Side-chain swaps on an 89-residue minibinder against the Acetobacter ABM domain-containing protein

The target is the ABM domain-containing protein from Acetobacter; the stretch used here may be just one domain of it.

Target sequence: MSEEITVVAFVKAKPGAEQQVADAMKGCVAPTRQEAGNLSYVPQKDQDDPQTFVFVERWVSRQSLNEHMETPHFKAMIASVQDLLDAPVTVHVLKPLAGV
Starting binder sequence: SLSAEDVAELLEKYGRLTVIYEDLSDEEVKKIAEKARKILGKKYKPLVEARIEAGGYVIYRSFFWDSEKKKLLELGLAPLTEEERKKLQ

Predicted structure:
């Protein structure tokens, strides 16, 4: 039985705040990858919309994602961008479509 | 059970709140979460909105920024899952 999940989190920076948001997201990478439940954690930028960033993540379980959101490094990252976002971060927990 | 208004008031008072609704469906808790987010969003900056499953629950997680106190407000609302209900039987 696989409890592994894929997560996509959308981050929308205010115009002019894109680099600050990118730097905050990058600063969260090393501590997140040290979490026992993290399998991968990759901040990415949209090539067509400079305001849009995406975390592409894999976790061993949904519980490990919940634990991630309790960490000091997660909370520090979201607090550091509190005035830099055009929308709240949205988190999507995903599984493959059947037959793929 | 706590209304969206009760949830918003308690979160504002304590800064962190998790509620497990033993008597409500996922759809009912979702509506409470959406309404609570709307109430809180009038005063606090919404930073994260997520629906995740953890520890046998579906949890509606929300984080807000309190600019006056310079801190996060942390909210989790969850119904009991069907699996958790079976464990109680």
């Amino acid at each position: 039985m696989s409890e592994e999940i894929t997560v996509v989190a959308f981050v929308k920076a205010k115009p002019g705040a894109e680099q600050q948001v990118a730097d905050a997201m990058k600063g969260c990478v090393a501590p997140t990858r040290q979490e026992a439940g993290n399998l991968s954690y990759v901040p990415q930028k949209d090539q067509d919309d400079p305001q849009t960033f995406v975390f592409v993540e894999r976790w061993v379980s949904r519980q490990s994602l919940n634990e991630h959101m309790e960490t000091p490094h997660f909370k520090a990252m979201i607090a550091s961008v509190q005035d830099l976002l055009d929308a709240p971060v949205t988190v999507h927990v995903l599984k493959p479509l059947a037959g793929v | 059970s706590l209304s969206a208004e009760d949830v918003a008031e308690l979160l504002e008072k304590y800064g962190r709140l998790t509620v497990i609704y033993e008597d409500l469906s996922d759809e009912e808790v979702k509506k409470i979460a959406e309404k609570a987010r709307k109430i809180l969003g009038k005063k606090y900056k919404p930073l994260v909105e997520a629906r995740i499953e953890a520890g046998g629950y579906v949890i509606y997680r929300s984080f807000f920024w309190d600019s006056e106190k310079k801190k996060l407000l942390e909210l989790g609302l969850a119904p009991l899952t069907e699996e958790e209900r079976k464990k109680l039987q």

Every structure and outcome below was computed by a structure prediction model, and none has been checked at the bench.

1. The first variant carried E49D + R61N + W65Y, measured against the starting design as the incumbent. E49, on the binder's second strand, lay against the target's P88 and paired backbone to backbone with V89 and V91. On strand 3, R61 packed on M69 and formed a salt bridge with E70, while W65 covered A79 and Q82 and hydrogen-bonded to Q82. In the model, the three swaps rendered the binder far less sticky toward the target, so the incumbent stayed. No trustworthy placement on the target came back, so there are no new contacts to read. One likely factor is charge: asparagine is neutral and cannot keep R61's salt bridge with E70.

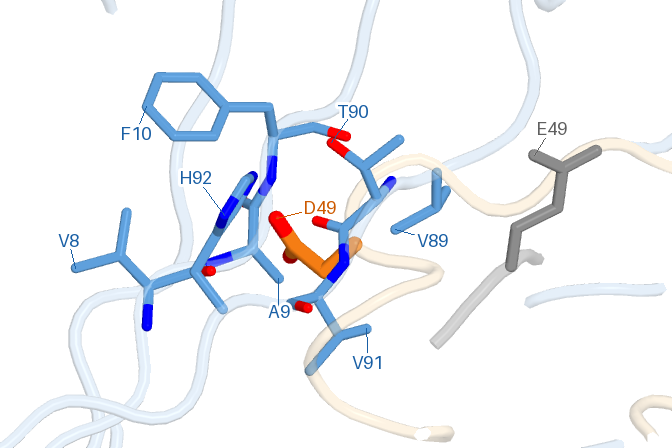
Close-up of E49D laid onto the earlier design's pose, with the old side chain in gray, the new one in orange and the target's V8, A9, F10, V89, T90, V91 and H92 in blue. Each close-up shows one of several predicted models, with close polar atoms joined by dashes; some don't hold up in repeat predictions, and the text doesn't count them.

2. Next came K45Y + V48A + E49D, all on strand 2. The binder's K45 sat near the target's K14, two positive charges close together. V48 packed on I78, and E49 held P88 and the backbone pairing with V89 and V91. This variant, modelled in complex with the target, was seemingly a much weaker binder, and the incumbent was kept. The model gave no dependable docking. Alanine is smaller than valine and offers I78 less greasy surface, which may have contributed. Removing the K45–K14 charge clash did not rescue the combination.

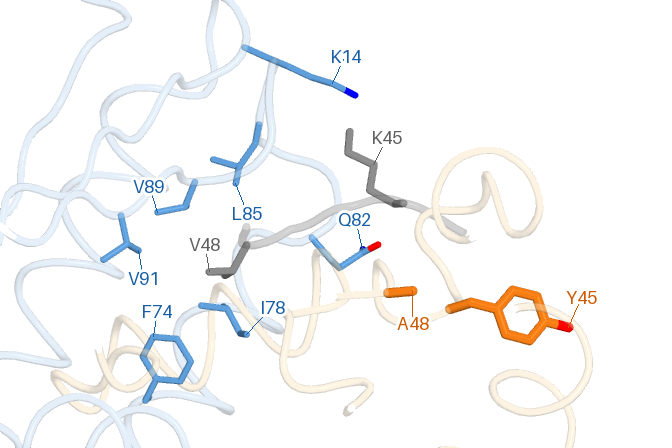
Close-up of K45Y and V48A laid onto the earlier design's pose, with the target's K14, F74, I78, Q82, L85, V89 and V91.

3. This variant combined K45Q + E49H + R51W, again along strand 2. K45 was the lysine near the target's K14, E49 the residue against P88 with backbone bonds to V89 and V91, and R51 only grazed V91 and V93. Introducing the three swaps into the binder was predicted to decrease its affinity for the target by a large amount. The incumbent stood. With no reliable pose, the contacts can't say which swap did the damage; histidine and tryptophan both change the size and character of their positions, so either could be involved.

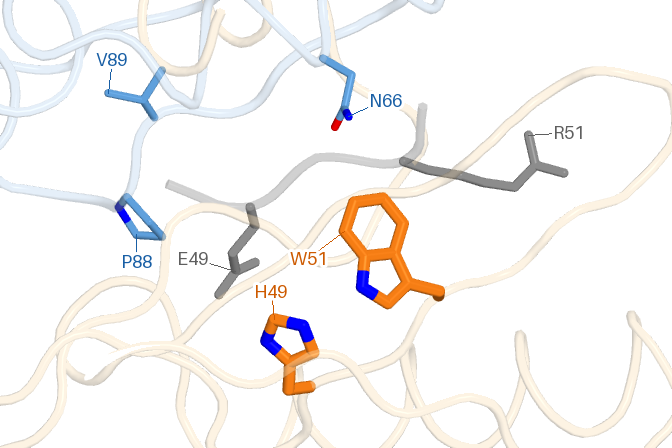
Close-up of E49H and R51W laid onto the earlier design's pose, with the target's N66, P88 and V89.

4. Here the swaps were A54E + F63H. A54, at the end of strand 2, packed on the target's R62. F63, in the middle of strand 3, sat among the target's M69, F74 and I78. The variant is thought to leave this binder far less able to bind the target, so it was dropped. Its position on the target could not be settled. Histidine is more polar than phenylalanine, probably a poor match for three nonpolar neighbours. Glutamate near R62 looks favorable on charge alone, but that did not save the pair.

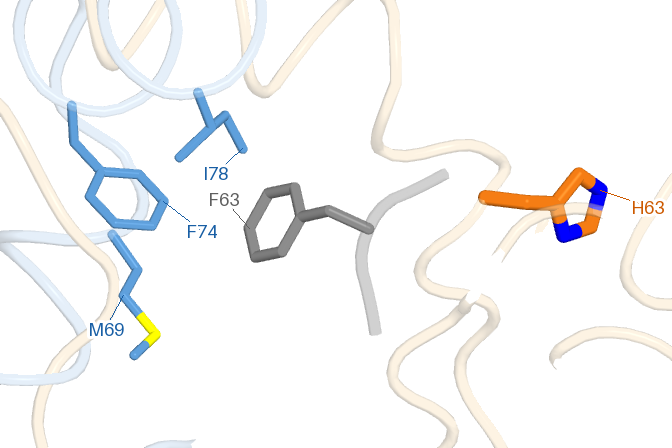
Close-up of F63H laid onto the earlier design's pose, with the target's M69, F74 and I78.

5. A54N + L72Q + E74D touched two strands. A54 packed on the target's R62. L72, on strand 4, packed on K75 and I78, and E74, two residues along, formed a salt bridge with K75 while sitting near the like-charged E70. Predicted change in binding for the trio: a large decrease. The incumbent carried on. The model found no binding mode it could stand behind. A plausible contributor is L72Q, which puts a polar side chain where a greasy one had met I78.

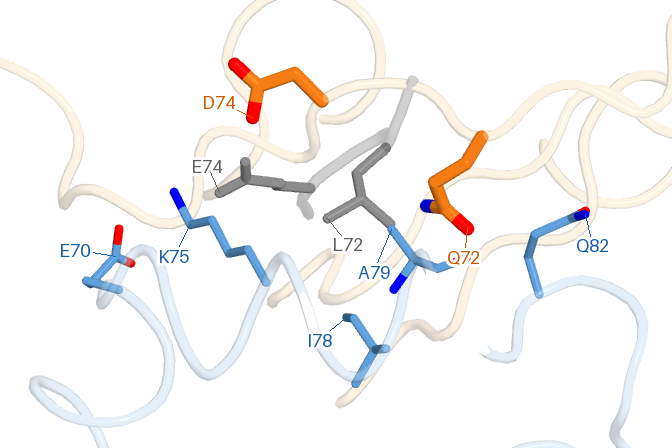
Close-up of L72Q and E74D laid onto the earlier design's pose, with the target's E70, K75, I78, A79 and Q82.

6. I52T + F63D + E74D followed. I52, on strand 2, packed on the target's L65, M69 and V93. F63 lay against M69, F74 and I78, and E74 bridged to K75. Predicted binding by this variant trailed that of the incumbent by a wide margin, and the incumbent was retained. No new contacts could be assigned with confidence. Two greasy side chains had become polar or charged against a nonpolar patch, which likely cost a good deal, though the shares can't be separated.

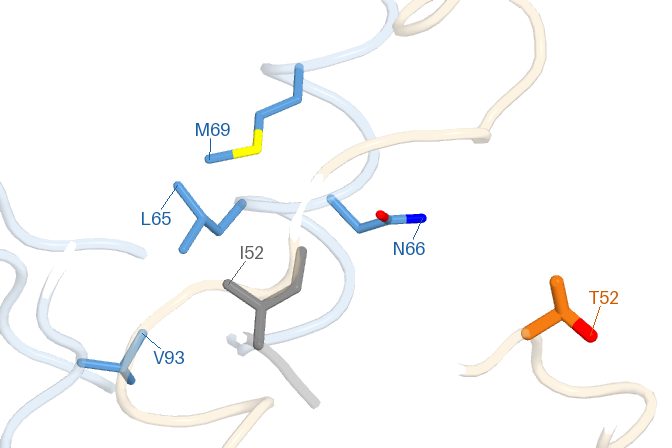
Close-up of I52T laid onto the earlier design's pose, with the target's L65, N66, M69 and V93.

7. This variant was K45W + E49W + I59E. K45 was near the target's K14, E49 packed on P88 with its backbone tied to V89 and V91, and I59, on strand 3, just brushed N66. In the model, the swaps rendered the binder far less sticky toward the target. The incumbent was unchanged. Again the complex could not be placed reliably. Two large tryptophans on one strand may have been hard to fit, but that is a guess, and I59E also swapped a nonpolar residue for a charged one.

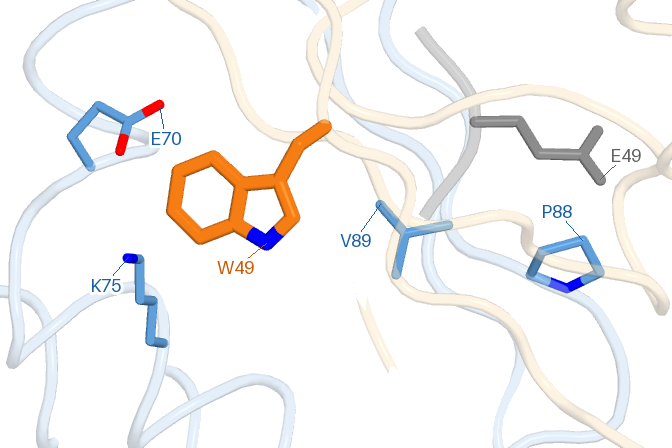
Close-up of E49W laid onto the earlier design's pose, with the target's E70, K75, P88 and V89.

8. E53F + G55A sat at the far end of strand 2 and the loop after it. E53 made only slight contact with the target's R62, and G55 touched nothing steadily. The variant, modelled with the target, was seemingly a much weaker binder, so the incumbent remained. Its docking was too uncertain to interpret. Losing a negative charge beside the positive R62 is one possible reason, but such light starting contacts do not really explain so large a drop.

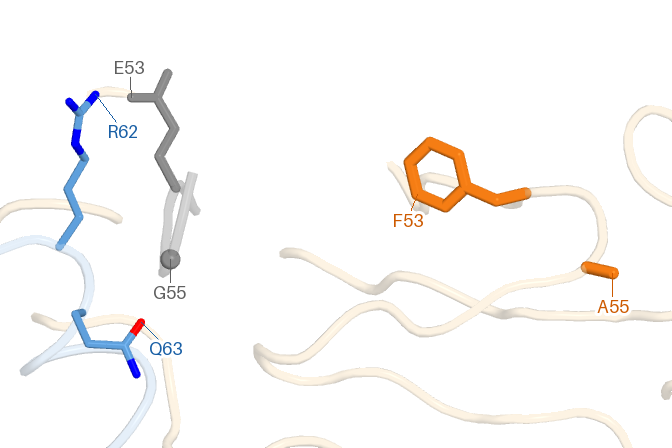
Close-up of E53F and G55A laid onto the earlier design's pose, with the target's R62 and Q63.

9. A54N + G55N worked the same corner. A54 packed on the target's R62; G55 had no steady partner. Introducing the pair was predicted to leave the binder's affinity for the target about unchanged, and without a gain it was not carried forward. This time the pose was readable: N54 packed on N66 rather than R62, N55 lightly met Q63, and I52 lost its packing on L65. Polar side chains can sit comfortably beside polar N66 and Q63, and the lost greasy contact may have offset that.

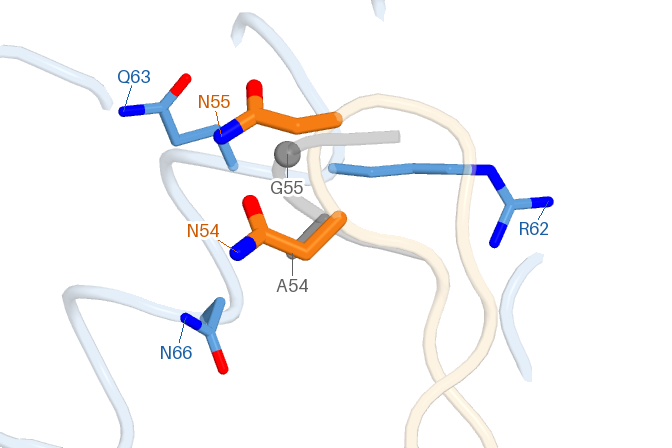
Close-up of A54N and G55N, with the target's R62, Q63 and N66.

10. E49D + L72Y + E74D came next. E49 was the strand 2 residue against the target's P88, bonded through its backbone to V89 and V91. L72 packed on K75 and I78, and E74 held the salt bridge with K75. The variant is thought to leave this binder far less able to bind the target, and the incumbent was kept. No firm pose emerged. Both acidic swaps keep the charge but shorten the side chain, so a reduced reach toward P88 and K75 is a reasonable suspicion.

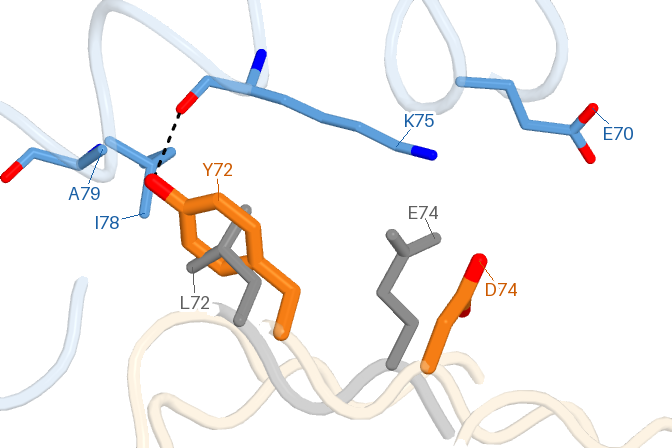
Close-up of L72Y and E74D, with the target's E70, K75, I78 and A79.

11. This one was E53L + A54N + F63L. E53 lightly touched the target's R62, A54 packed on that same arginine, and F63 sat against M69, F74 and I78. Predicted change in binding: a large decrease. The incumbent held its place. The model could not commit to an arrangement. Leucine is still greasy, so polarity can't be the complaint at 63; E53L, which removes a negative charge near R62, may matter as much. The contacts leave this unresolved.

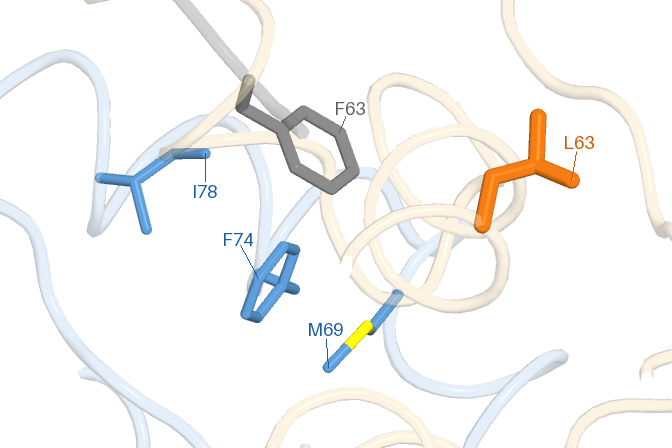
Close-up of F63L laid onto the earlier design's pose, with the target's M69, F74 and I78.

12. A50V + P79V paired a strand 2 interface residue with one on strand 4. A50 packed on the target's V91; P79 had no steady target contact. Predicted binding by this variant surpassed that of the incumbent, so it became the new incumbent, carrying V50 and V79. V50 packed on M69 as well as V91, and V48 gained V89. Against that, E49 lost its backbone bond with V91 and R61 its packing on M69. Valine's larger greasy surface may account for the added M69 contact, but the gain can't be credited to either swap alone.

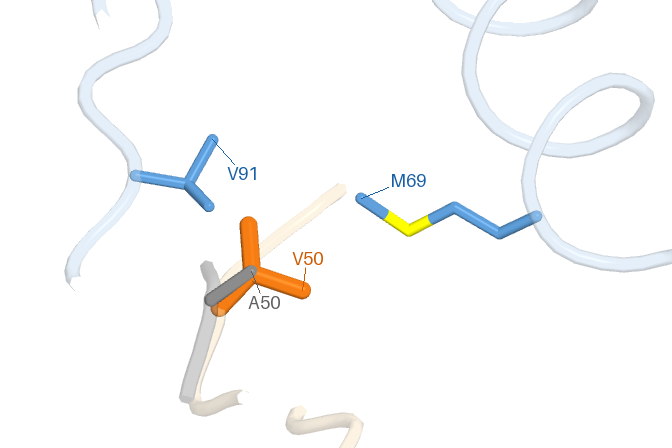
Close-up of A50V, with the target's M69 and V91.

13. On that new background came L47G + W65Y. L47, on strand 2, packed on the target's I78 and Q82 and paired backbone to backbone with V89. W65 packed on A79 and Q82, with a hydrogen bond to Q82. In the model, the two swaps rendered the binder far less sticky toward the target, and the incumbent stayed. Nothing dependable could be said about the new pose. Glycine has no side chain to cover I78, and tyrosine is smaller than tryptophan, so lost contact area is the likely theme.

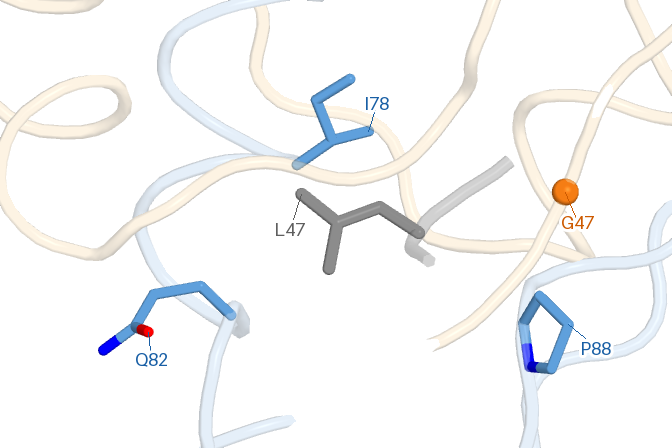
Close-up of L47G laid onto the earlier design's pose, with the target's I78, Q82 and P88.

14. F63V + E74Q was next. F63 packed on the target's M69, F74 and I78, and E74 formed the salt bridge with K75 while lying close to E70. The variant, modelled in complex, was seemingly a much weaker binder, so it was set aside. The placement was not credible enough to list contacts. Glutamine is neutral, so it eases the repulsion from E70 but gives up the salt bridge with K75, and that loss may have weighed more. F63V could have contributed too.

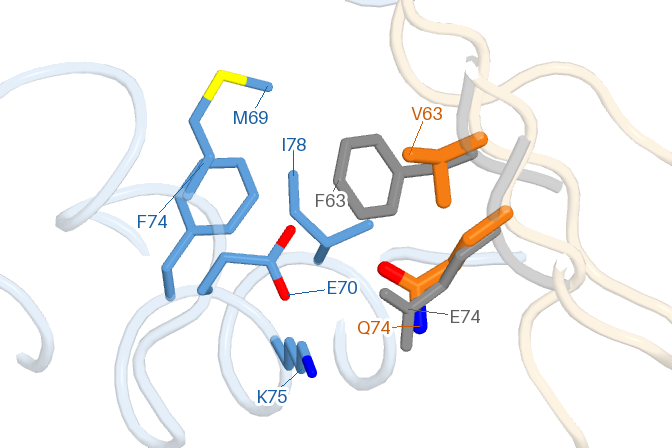
Close-up of F63V and E74Q, with the target's M69, E70, F74, K75 and I78.

15. P46V + R61K followed. P46, near the start of strand 2, packed on the target's P88, and R61 held a salt bridge with E70. Introducing both was predicted to decrease the binder's affinity for the target by a large amount. The incumbent remained. The model offered no convincing complex. Lysine keeps arginine's positive charge, so charge alone can't explain the result. The two side chains differ in shape and hydrogen-bonding capacity, and P46V changed a contact of its own.

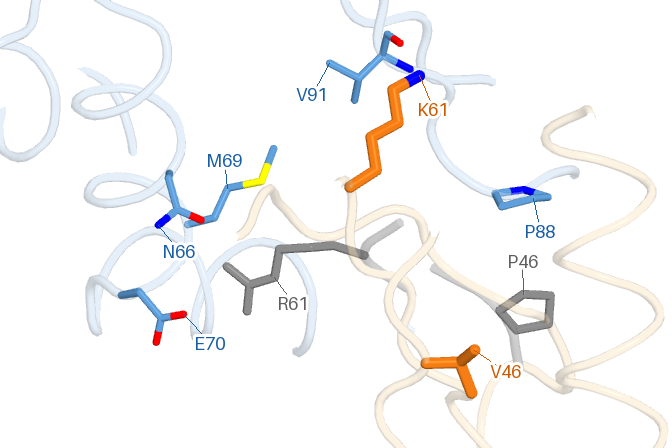
Close-up of R61K and P46V laid onto the earlier design's pose, with the target's N66, M69, E70, P88 and V91.

16. V50A + S67E + L80P put the original alanine back at 50. V50 packed on the target's M69 and V91; S67, in a loop, and L80, on strand 4, had no steady target contacts. The variant is thought to leave this binder better able to bind the target, and it became the new incumbent with A50, E67 and P80. A50 packed on V91 only, E67 just reached Q82, and V48 lost V89. On balance contacts were lost, so they don't explain the gain; it may come from the swaps away from the interface.

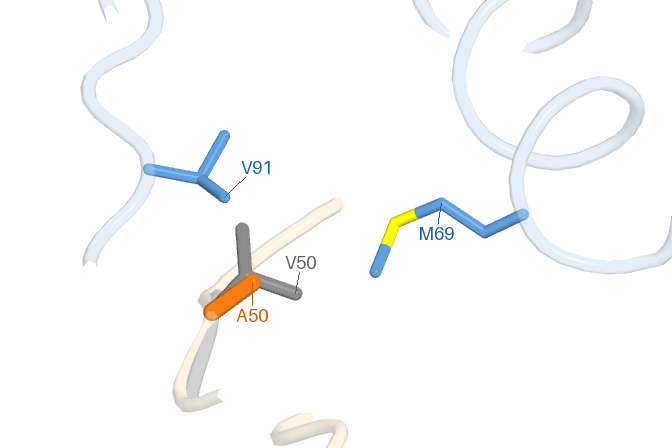
Close-up of V50A, with the target's M69 and V91.

17. G41S + F63M + G76I spread over three places. G41, on helix 2, and G76, on strand 4, had no steady target contact, while F63 packed on the target's M69 and F74. Predicted change in binding: an increase. This became the new incumbent, with S41, M63 and I76. M63 touched F74, K75 and I78 only lightly, and I76 brushed E70. I52 now packed on L65 and M69 instead of N66, A54 packed on R62, and E53 lost a salt bridge with R62. Better greasy matching around I52 may have helped, but no single swap can claim the result.

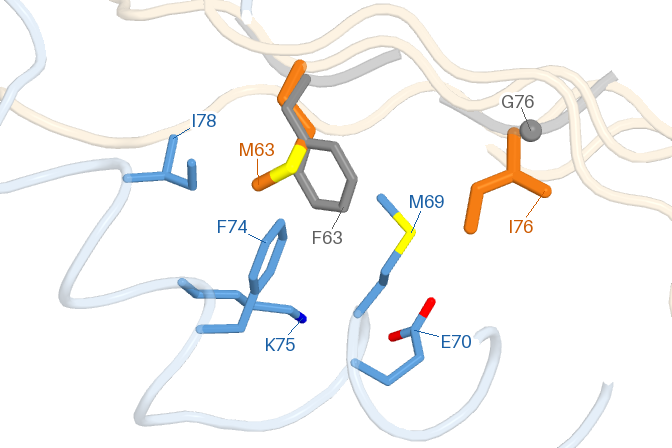
Close-up of F63M and G76I, with the target's M69, E70, F74, K75 and I78.

18. R16K + R61A + P80R took on both arginines facing the target's E70. R16, on strand 1, formed a salt bridge with E70 and sat near K75. R61 bridged to E70, hydrogen-bonded to N66 and packed on M69. P80 had no steady contact. Predicted binding by this variant trailed that of the incumbent by a wide margin, so the incumbent was kept. Here the contacts were readable: K16 remained near K75 without the E70 bridge, A61 scarcely met M69, and I52 moved off L65 and M69 onto N66. Losing both salt bridges to E70 is the likeliest reason.

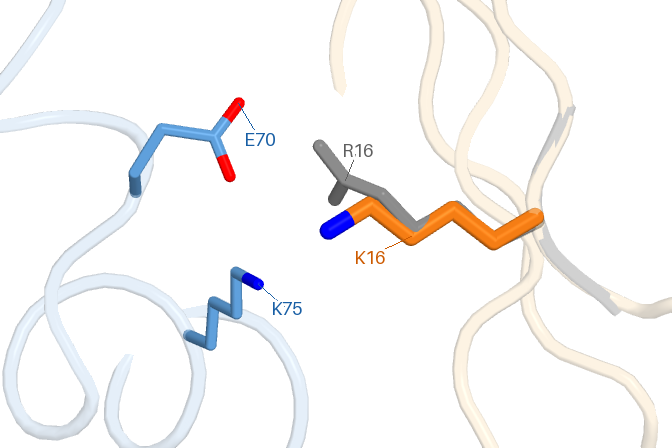
Close-up of R16K, with the target's E70 and K75.

The best design overall was the one carrying G41S + F63M + S67E + G76I + P79V + L80P relative to the start, with alanine at 50 as it began. It was predicted to be far better than the starting design.

Final binder sequence: SLSAEDVAELLEKYGRLTVIYEDLSDEEVKKIAEKARKILSKKYKPLVEARIEAGGYVIYRSMFWDEEKKKLLELILAVPTEEERKKLQ

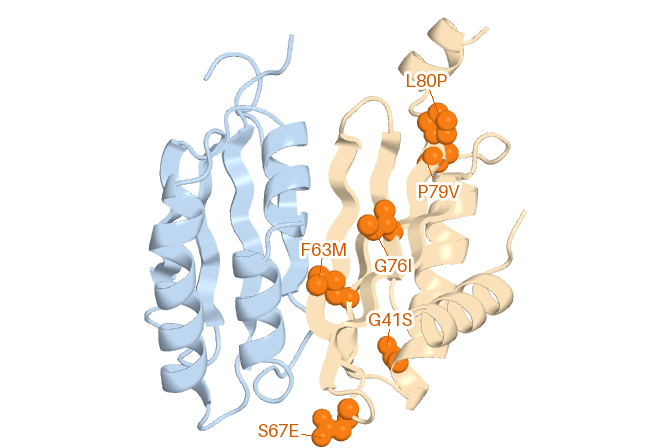
The whole final complex, with the target in pale blue, the binder in pale orange and the side chains that differ from the start as orange spheres.

So what does this target want from a binder? The predictions favor a greasy strand 2 bordered by well-placed charges. L47, V48 and I52 supply nonpolar side chains for the target's I78, L65 and M69, and L72 on strand 4 covers K75 and A79. Trimming these residues or making them polar always came with a large predicted loss, though always alongside other swaps. W65 is best left as tryptophan over A79 and Q82; tyrosine failed in both combinations tried.

For charge, the predictions favor arginine at 16 and 61 facing E70, and glutamate at 74 facing K75. Lysine at either arginine position, or aspartate or glutamine at 74, appeared only in losing combinations, so matching the charge does not look sufficient. Keep E49 and P46 against P88. K45 is also worth keeping despite its nearness to K14: in the final model its side chain hydrogen-bonds to the backbone of Q82.

Some positions are more forgiving or less clear. Position 50 took alanine or valine in improving designs. At 63, methionine was accepted, while histidine, aspartate, leucine and valine all fell in mixed company, so no simple rule fits. A54N was neutral with G55N but sat in losing sets elsewhere. E53 is safer left acidic beside R62. Finally, swaps at 41, 67, 76, 79 and 80, with little or no target contact, accompanied every gain. They merit testing one at a time, since none was isolated here.